# Editing a nanobody against a GNAT family acetyltransferase

The target is a GNAT family acetyltransferase from Halobacteriales.

Target sequence: MSVEIRAATDDDVETVVDVAEASWYAAYGGFLSPETIARGLETSYDPDLVAAGIAHDDIAFFVAEADGDVVGFASAEQTWADEVELHTLYVHPDWWGEGAGQALLDRVREWADGVGVDRIACAVLAENEVAVGFFEAAGFVRGREASGEIGGERHPEYEFELPL

Starting nanobody, numbered sequentially along the chain: QVQLQESGGGLVQAGGSLRLSCTTSGFISGFGTMSWFRQAPGEEREFVGAIRWEGGSTDYADSVKGRFTISRDNAKNTFYLQMNSLKTEDTAVYYCAKSLSSRYPRSAEYYNYWGQGTQVTVSS

Predicted complex (target, then binder):
């Protein structure tokens, strides 16, 4: 079963929102309250915001297809002369462990190489052990730990960088 | 190009409240971080608080935590700072700022775009 990566289009907006919702509950449900997850999804994955991100010339926005369905997405943006930030990387939980996340990341790396930056950077909630393991296995180097709040809850994050 | 404009500053008595607004011109993606900084005369620019796109995660300086609240209204392209229980030491020019990155929300050097500032004066 193969995963195909392509640029997102306006037709993908609803499915991107749906993948984000499923992914957030599966990935964050062990340490974020349902209310915090729901609020974050409403704020972050408003369909108009997703459509704007897909349409933005400076944002690389990719979807992963499996069996004709969109099962994952990623977005990235050059944040500095030498850096791309990976803003999102989510895979529907029914498709975890089947290579879609790596395929999305590989496409972002290809795009970032084309931009000519020195590294890809991201931040990952430390309690999201699945994501931490994924990025480390993909060659990201863990950097500084930072503390922040999500809905009044304190959740440490790891900063990760992938040298290119 | 993103441009930021603050409003809502003014003179208020200690213990009072103000709400600052930051409006963007043109499209601003949801990614990254929106923040408030402030600068009193003769002082360095000080972090006040930030809200990150993903999850609505917020971070506040200790001096304002519990008194100030940051929020977004995506439909209006507007970013707010609600300031309650104001003290004379809150007197400053308040700046809104946008970083394309979700990293380093407290570090002013990592912000790509800045407003011109709005004066807040808290009288005793």
């Amino acid at each position: 079963m193969s995963v195909e990566i392509r640029a997102a289009t306006d037709d993908d907006v609803e499915t991107v929102v749906d993948v984000a919702e499923a992914s957030w509950y599966a990935a964050y449900g062990g340490f974020l309250s349902p209310e915090t997850i729901a609020r974050g999804l409403e704020t972050s994955y408003d369909p108009d915001l997703v459509a704007a991100g897909i349409a933005h010339d400076d944002i690389a926005f990719f979807v992963a297809e499996a069996d004709g369905d969109v099962v994952g997405f990623a977005s990235a943006e050059q944040t500095w002369a030498d850096e791309v930030e990976l803003h999102t990387l989510y895979v529907h939980p029914d498709w975890w462990g089947e290579g879609a996340g790596q395929a999305l990341l590989d496409r972002v790396r290809e795009w970032a190489d084309g931009v000519g930056v020195d590294r890809i950077a991201c931040a990952v909630l430390a309690e999201n052990e699945v994501a931490v393991g994924f990025f480390e296995a993909a060659g990201f180097v863990r950097g500084r730990e930072a503390s922040g709040e999500i809905g009044g809850e304190r959740h440490p994050e790891y900063e990760f960088e992938l040298p290119l | 190009q993103v441009q930021l404009q603050e409003s809502g500053g003014g003179l208020v008595q200690a213990g009072g409240s103000l709400r600052l607004s930051c409006t963007t011109s043109g499209f601003i993606s949801g990614f990254g971080t929106m923040s408030w900084f402030r600068q009193a005369p003769g002082e360095e620019r000080e972090f006040v608080g930030a809200i990150r796109w993903e999850g609505g995660s917020t971070d506040y300086a200790d001096s304002v935590k519990g008194r100030f609240t940051i929020s977004r209204d995506n439909a209006k392209n507007t970013f707010y700072l609600q300031m309650n229980s104001l003290k004379t030491e809150d007197t400053a020019v308040y700046y809104c700022a946008k970083s394309l990155s979700s990293r380093y929300p407290r570090s002013a050097e990592y912000y790509n775009y800045w407003g011109q500032g709005t004066q807040v004066t808290v009288s005793s």

All structures and outcomes here are computed predictions, and none has been checked by measurement.

## 1. G55Y

The edit puts tyrosine in place of binder G55, a CDR2 residue whose backbone hydrogen-bonds to target S44. Predicted binding is much weaker, and the starting design remains the running best. The mutant has no reliable placement on the target. The loop probably needs glycine's small size or backbone freedom to lie against this helix.

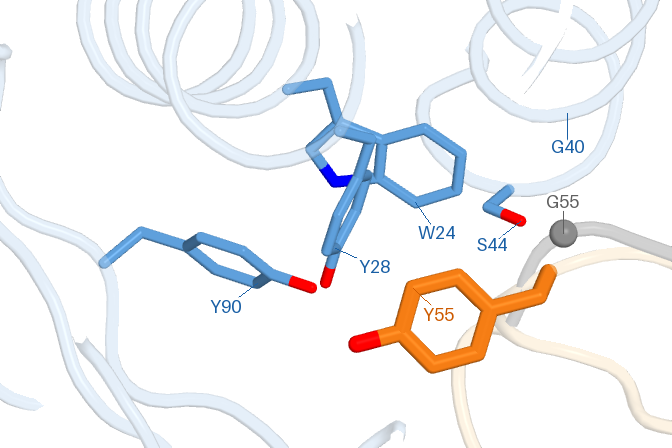
G55Y laid onto the earlier pose near target W24, S44 and Y90, with the old residue gray, the new side chain orange and target residues blue. Only one of the repeated predictions is pictured each time, with dashes for its possible hydrogen bonds; the text follows the consensus of the predictions, so the two can differ.

## 2. L100W

Binder L100, in CDR3, rests against target E77 and T79 and here becomes tryptophan. This is predicted to destabilize the complex greatly, so leucine stays. No dependable binding geometry emerges, which suggests that the bulky indole does not fit against this strand.

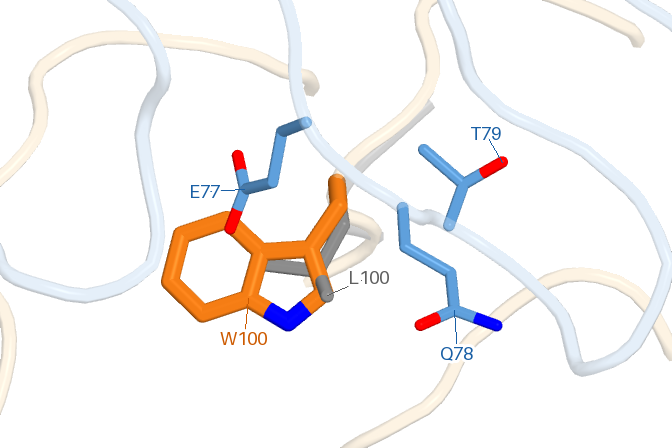
L100W laid onto the earlier pose, with target E77, Q78 and T79.

## 3. Y110F

This edit removes the hydroxyl from binder Y110, a CDR3 residue lying against target W80. Predicted binding is essentially unchanged, and the edit is not kept. Phenylalanine still meets W80, so the ring probably supplies the useful contact.

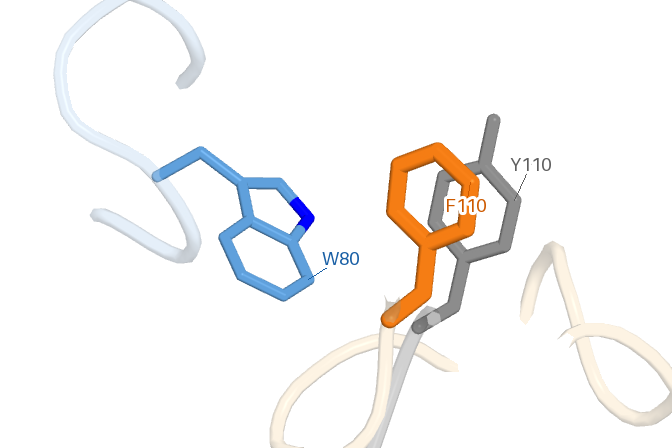
Y110F beside target W80.

## 4. F31S

In CDR1, binder F31 sits against target I59, S75 and H87. With serine there, the mutant is expected to be a much weaker binder and is set aside. Its position on the target is uncertain. A small polar side chain likely leaves bare the surface that the ring covered.

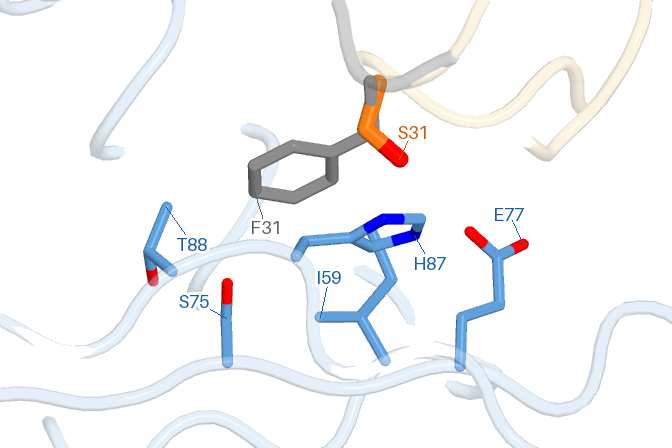
F31S laid onto the earlier pose, near target I59, S75 and H87.

## 5. R106Y

Tyrosine replaces binder R106, a CDR3 residue with no consistent target contact. The predicted effect is positive, and this mutant becomes the running best.

Y106 only grazes target S147 and R154. Elsewhere, binder D59 gains a salt bridge to target R154, the binder F27 backbone hydrogen-bonds to target H56, and binder S29 meets target I59. Binder W53 loses its hydrogen bond to the target S44 backbone. Removing a positive charge near R154 may ease repulsion and help D59 pair with it, so the gain need not come from the ring itself.

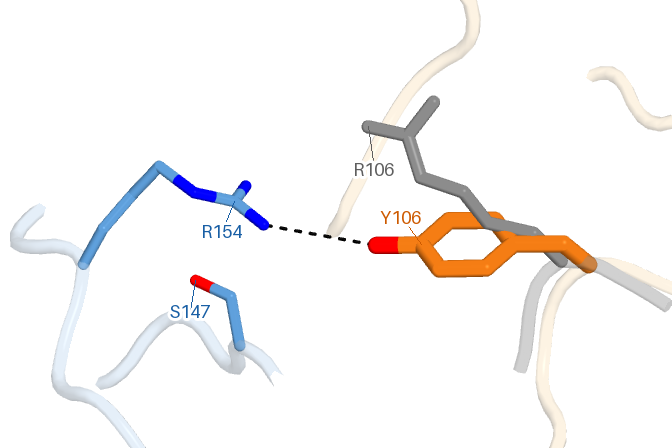
R106Y with target S147 and R154.

## 6. R103A

Binder R103, in CDR3, is cut back to alanine. In the running best, it forms salt bridges with target E83, E85 and E161 and lies along E85, A121 and A123. The predicted effect is strongly negative, so arginine is retained.

Alanine touches only target E159, and the hydrogen bonds from binder F27 to target H56 and binder S101 to target E85 disappear. These acidic strands appear to need a long, positively charged partner.

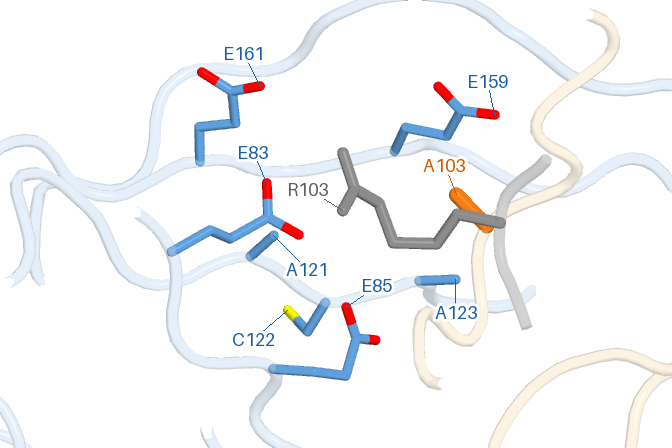
R103A among target E83, E85, E159 and E161.

## 7. D59E

Glutamate lengthens binder D59, the CDR2 residue salt-bridged to target R154, by one methylene. Predicted binding is weaker, and aspartate stays. The salt bridge survives, but binder W53 trades its contacts with target Y45 and T88 for L49. Accommodating the longer acid may shift CDR2 and unseat the tryptophan.

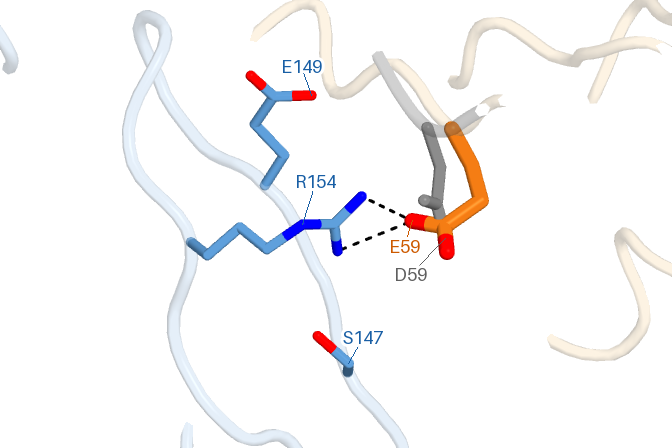
D59E near target S147, E149 and R154.

## 8. N112H

Binder N112, in CDR3, hydrogen-bonds to the backbone of target T79. Changing it to histidine is predicted to stabilize the complex, and the running best now carries R106Y and N112H.

Histidine keeps the hydrogen bond and also leans against target W80. That added contact plausibly outweighs the losses elsewhere: binder S29 leaves target I59, binder L100 leaves target T79, and binder S102 loses its side-chain hydrogen bond to target E85.

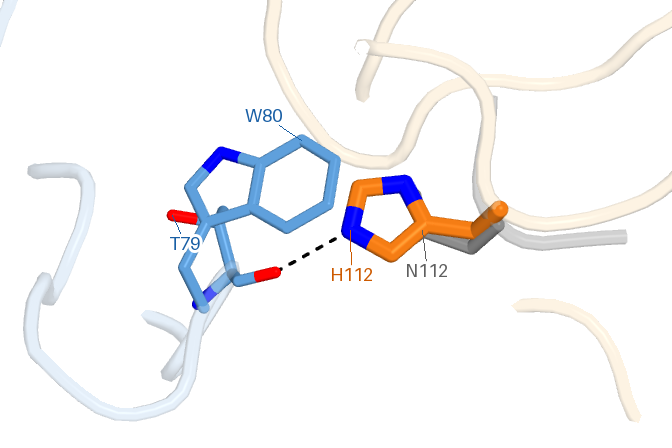
N112H with target T79 and W80.

## 9. F31N

Asparagine takes the place of binder F31, which now contacts target I59 and H87. The predicted effect is strongly negative, and the edit is dropped. No clear bound arrangement is found. Asparagine is larger than serine, but it probably cannot replace a broad nonpolar face either.

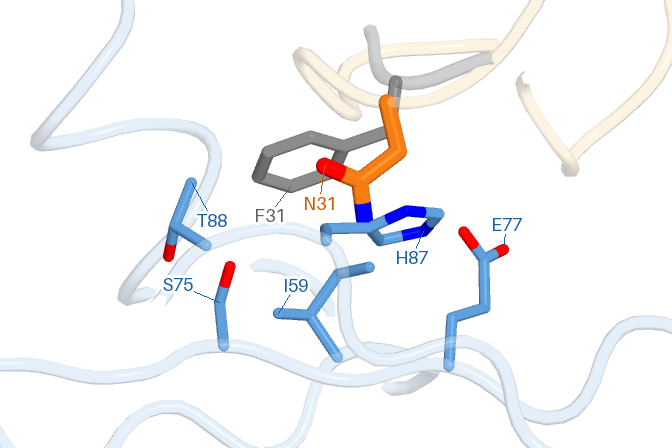
F31N laid onto the earlier pose, near target I59, E77 and H87.

## 10. Y104F

Binder Y104, in CDR3, only brushes target R144 and here loses its hydroxyl. The predicted effect is neutral, so the running best keeps tyrosine.

Phenylalanine lightly touches target S147, G148 and E157. Binder S102 regains its bond to target E85, while binder F27 rests against target H56 instead of hydrogen-bonding to it. Binder S29 loses a hydrogen bond to target E77, and binder W53 loses contact with target T88. The hydroxyl seems dispensable.

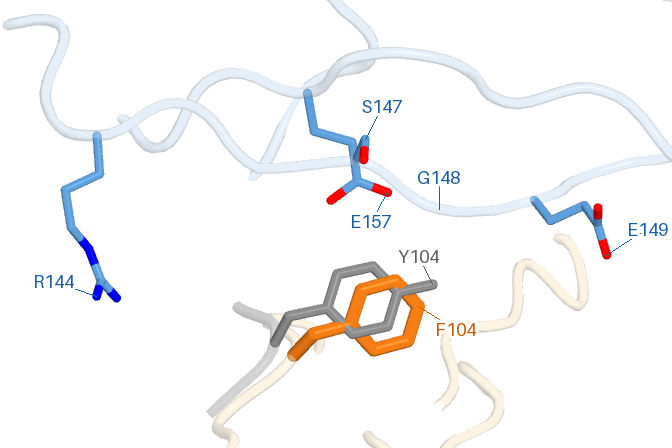
Y104F near target R144, S147, G148 and E157.

## 11. H112R

Arginine replaces binder H112, which bonds to the target T79 backbone and touches target W80. This mutant is expected to be a far weaker binder, so histidine remains. Its contacts cannot be assigned with confidence. Since both asparagine and histidine fare better, the site likely suits a compact hydrogen-bonding group more than a long, charged one.

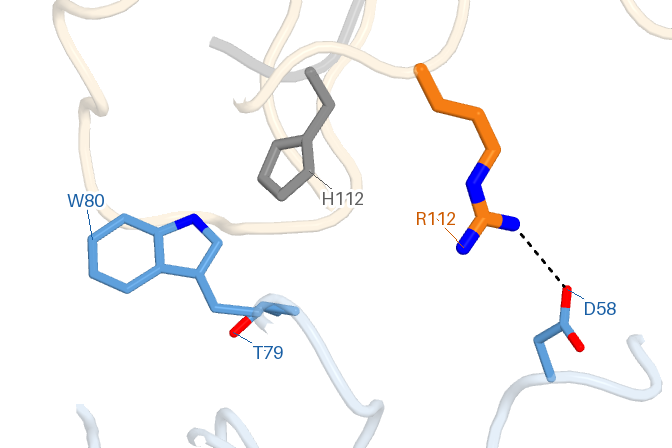
H112R with target D58, T79 and W80.

## 12. Y111R

Binder Y111, a CDR3 residue without lasting target contact, becomes arginine. The edit is predicted to destabilize the complex and is not kept.

Arginine makes no lasting contact either. Binder F27 gains contact with target H56, and binder S102 gains a hydrogen bond to target E85, neither of which explains the result. The tyrosine may help support the shape of CDR3.

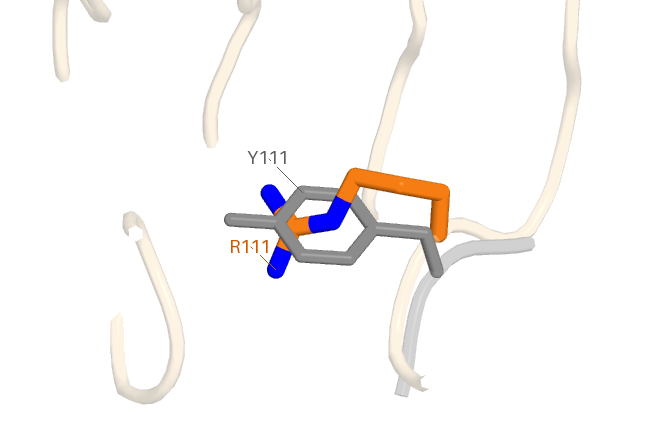
Y111R, with no target residue close enough to be drawn.

## 13. Y104H

Histidine now replaces binder Y104, whose only contact is a light one with target R144. Predicted binding stays about the same, and the running best is unchanged. H104 skims target R144 and E159. Together with Y104F, this suggests a loosely engaged position that accepts different rings.

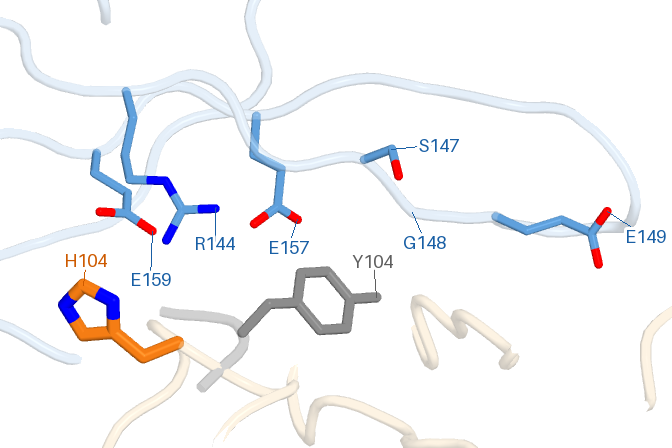
Y104H near target R144 and E159.

## 14. R52H

In CDR2, binder R52 forms a salt bridge with target E157. With histidine in its place, predicted binding is much weaker, and arginine stays.

H52 has no consistent target partner. Binder E54 loses its hydrogen bond to target Y45 and its packing against Y90, and binder F27 loses its bond to target H56. New contacts from binder S57 to target E149, and from binder R103 to target E85 and A123, do not compensate. Histidine, shorter and mostly neutral, probably cannot anchor CDR2 to E157.

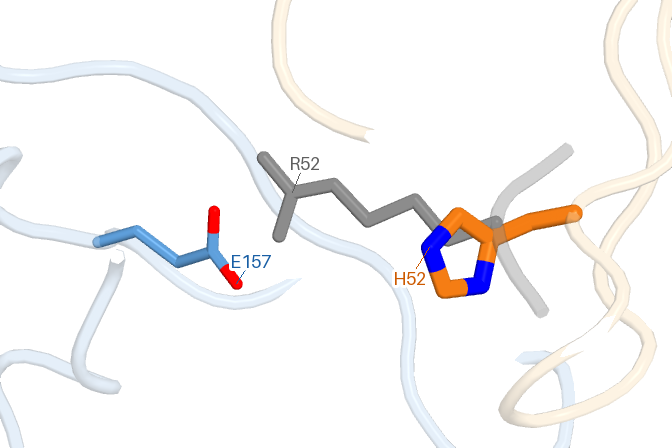
R52H with target E157.

## 15. F31R

Arginine replaces binder F31, the ring lying against target I59 and H87. This is predicted to destabilize the complex severely, and phenylalanine is retained. The mutant finds no convincing position on the target. Taken with serine and asparagine, this suggests that length cannot substitute for a nonpolar ring.

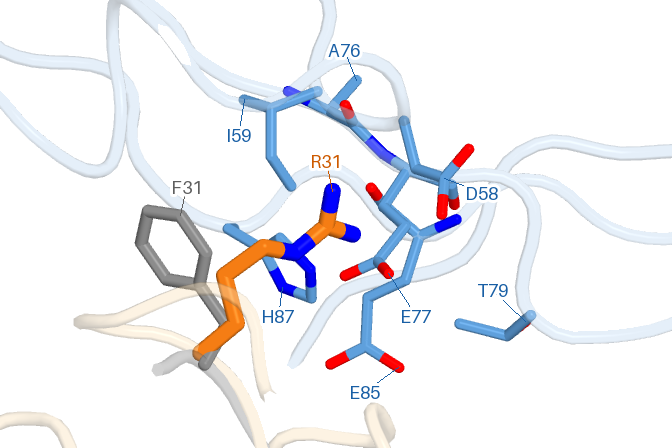
F31R near target D58, I59, E77 and H87.

## The final design and what this target wants

The overall best carries R106Y and N112H: QVQLQESGGGLVQAGGSLRLSCTTSGFISGFGTMSWFRQAPGEEREFVGAIRWEGGSTDYADSVKGRFTISRDNAKNTFYLQMNSLKTEDTAVYYCAKSLSSRYPYSAEYYHYWGQGTQVTVSS

It is expected to be a much stronger binder than the starting design, although confidence in its modelled interface is only moderate.

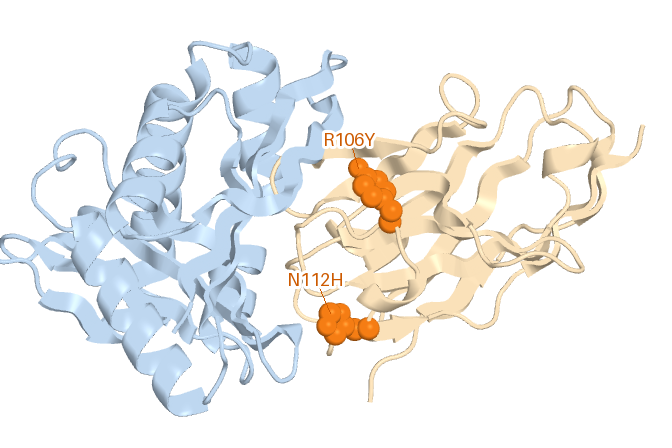
The final complex, with the target pale blue, the binder pale orange and the R106Y and N112H side chains as orange spheres.

The predictions favor long, positive side chains facing the target's acidic strands: binder R52 for target E157, and binder R103 for target E83, E159 and E161. Near target R154, they instead favor a short acid at binder position 59 and tyrosine over arginine at 106.

They also favor well-fitted rings. Binder F31 covers target I59 and H87, while binder H112 combines a bond to the target T79 backbone with contact on W80. Tyrosine and phenylalanine serve about equally at binder position 110, and position 104 accepts either of these or histidine.

In the binder, the predictions argue against large aromatics at 55 and 100, polar or charged replacements at 31, a longer acid at 59, arginine at 111 or 112, and losing the arginine at 52 or 103.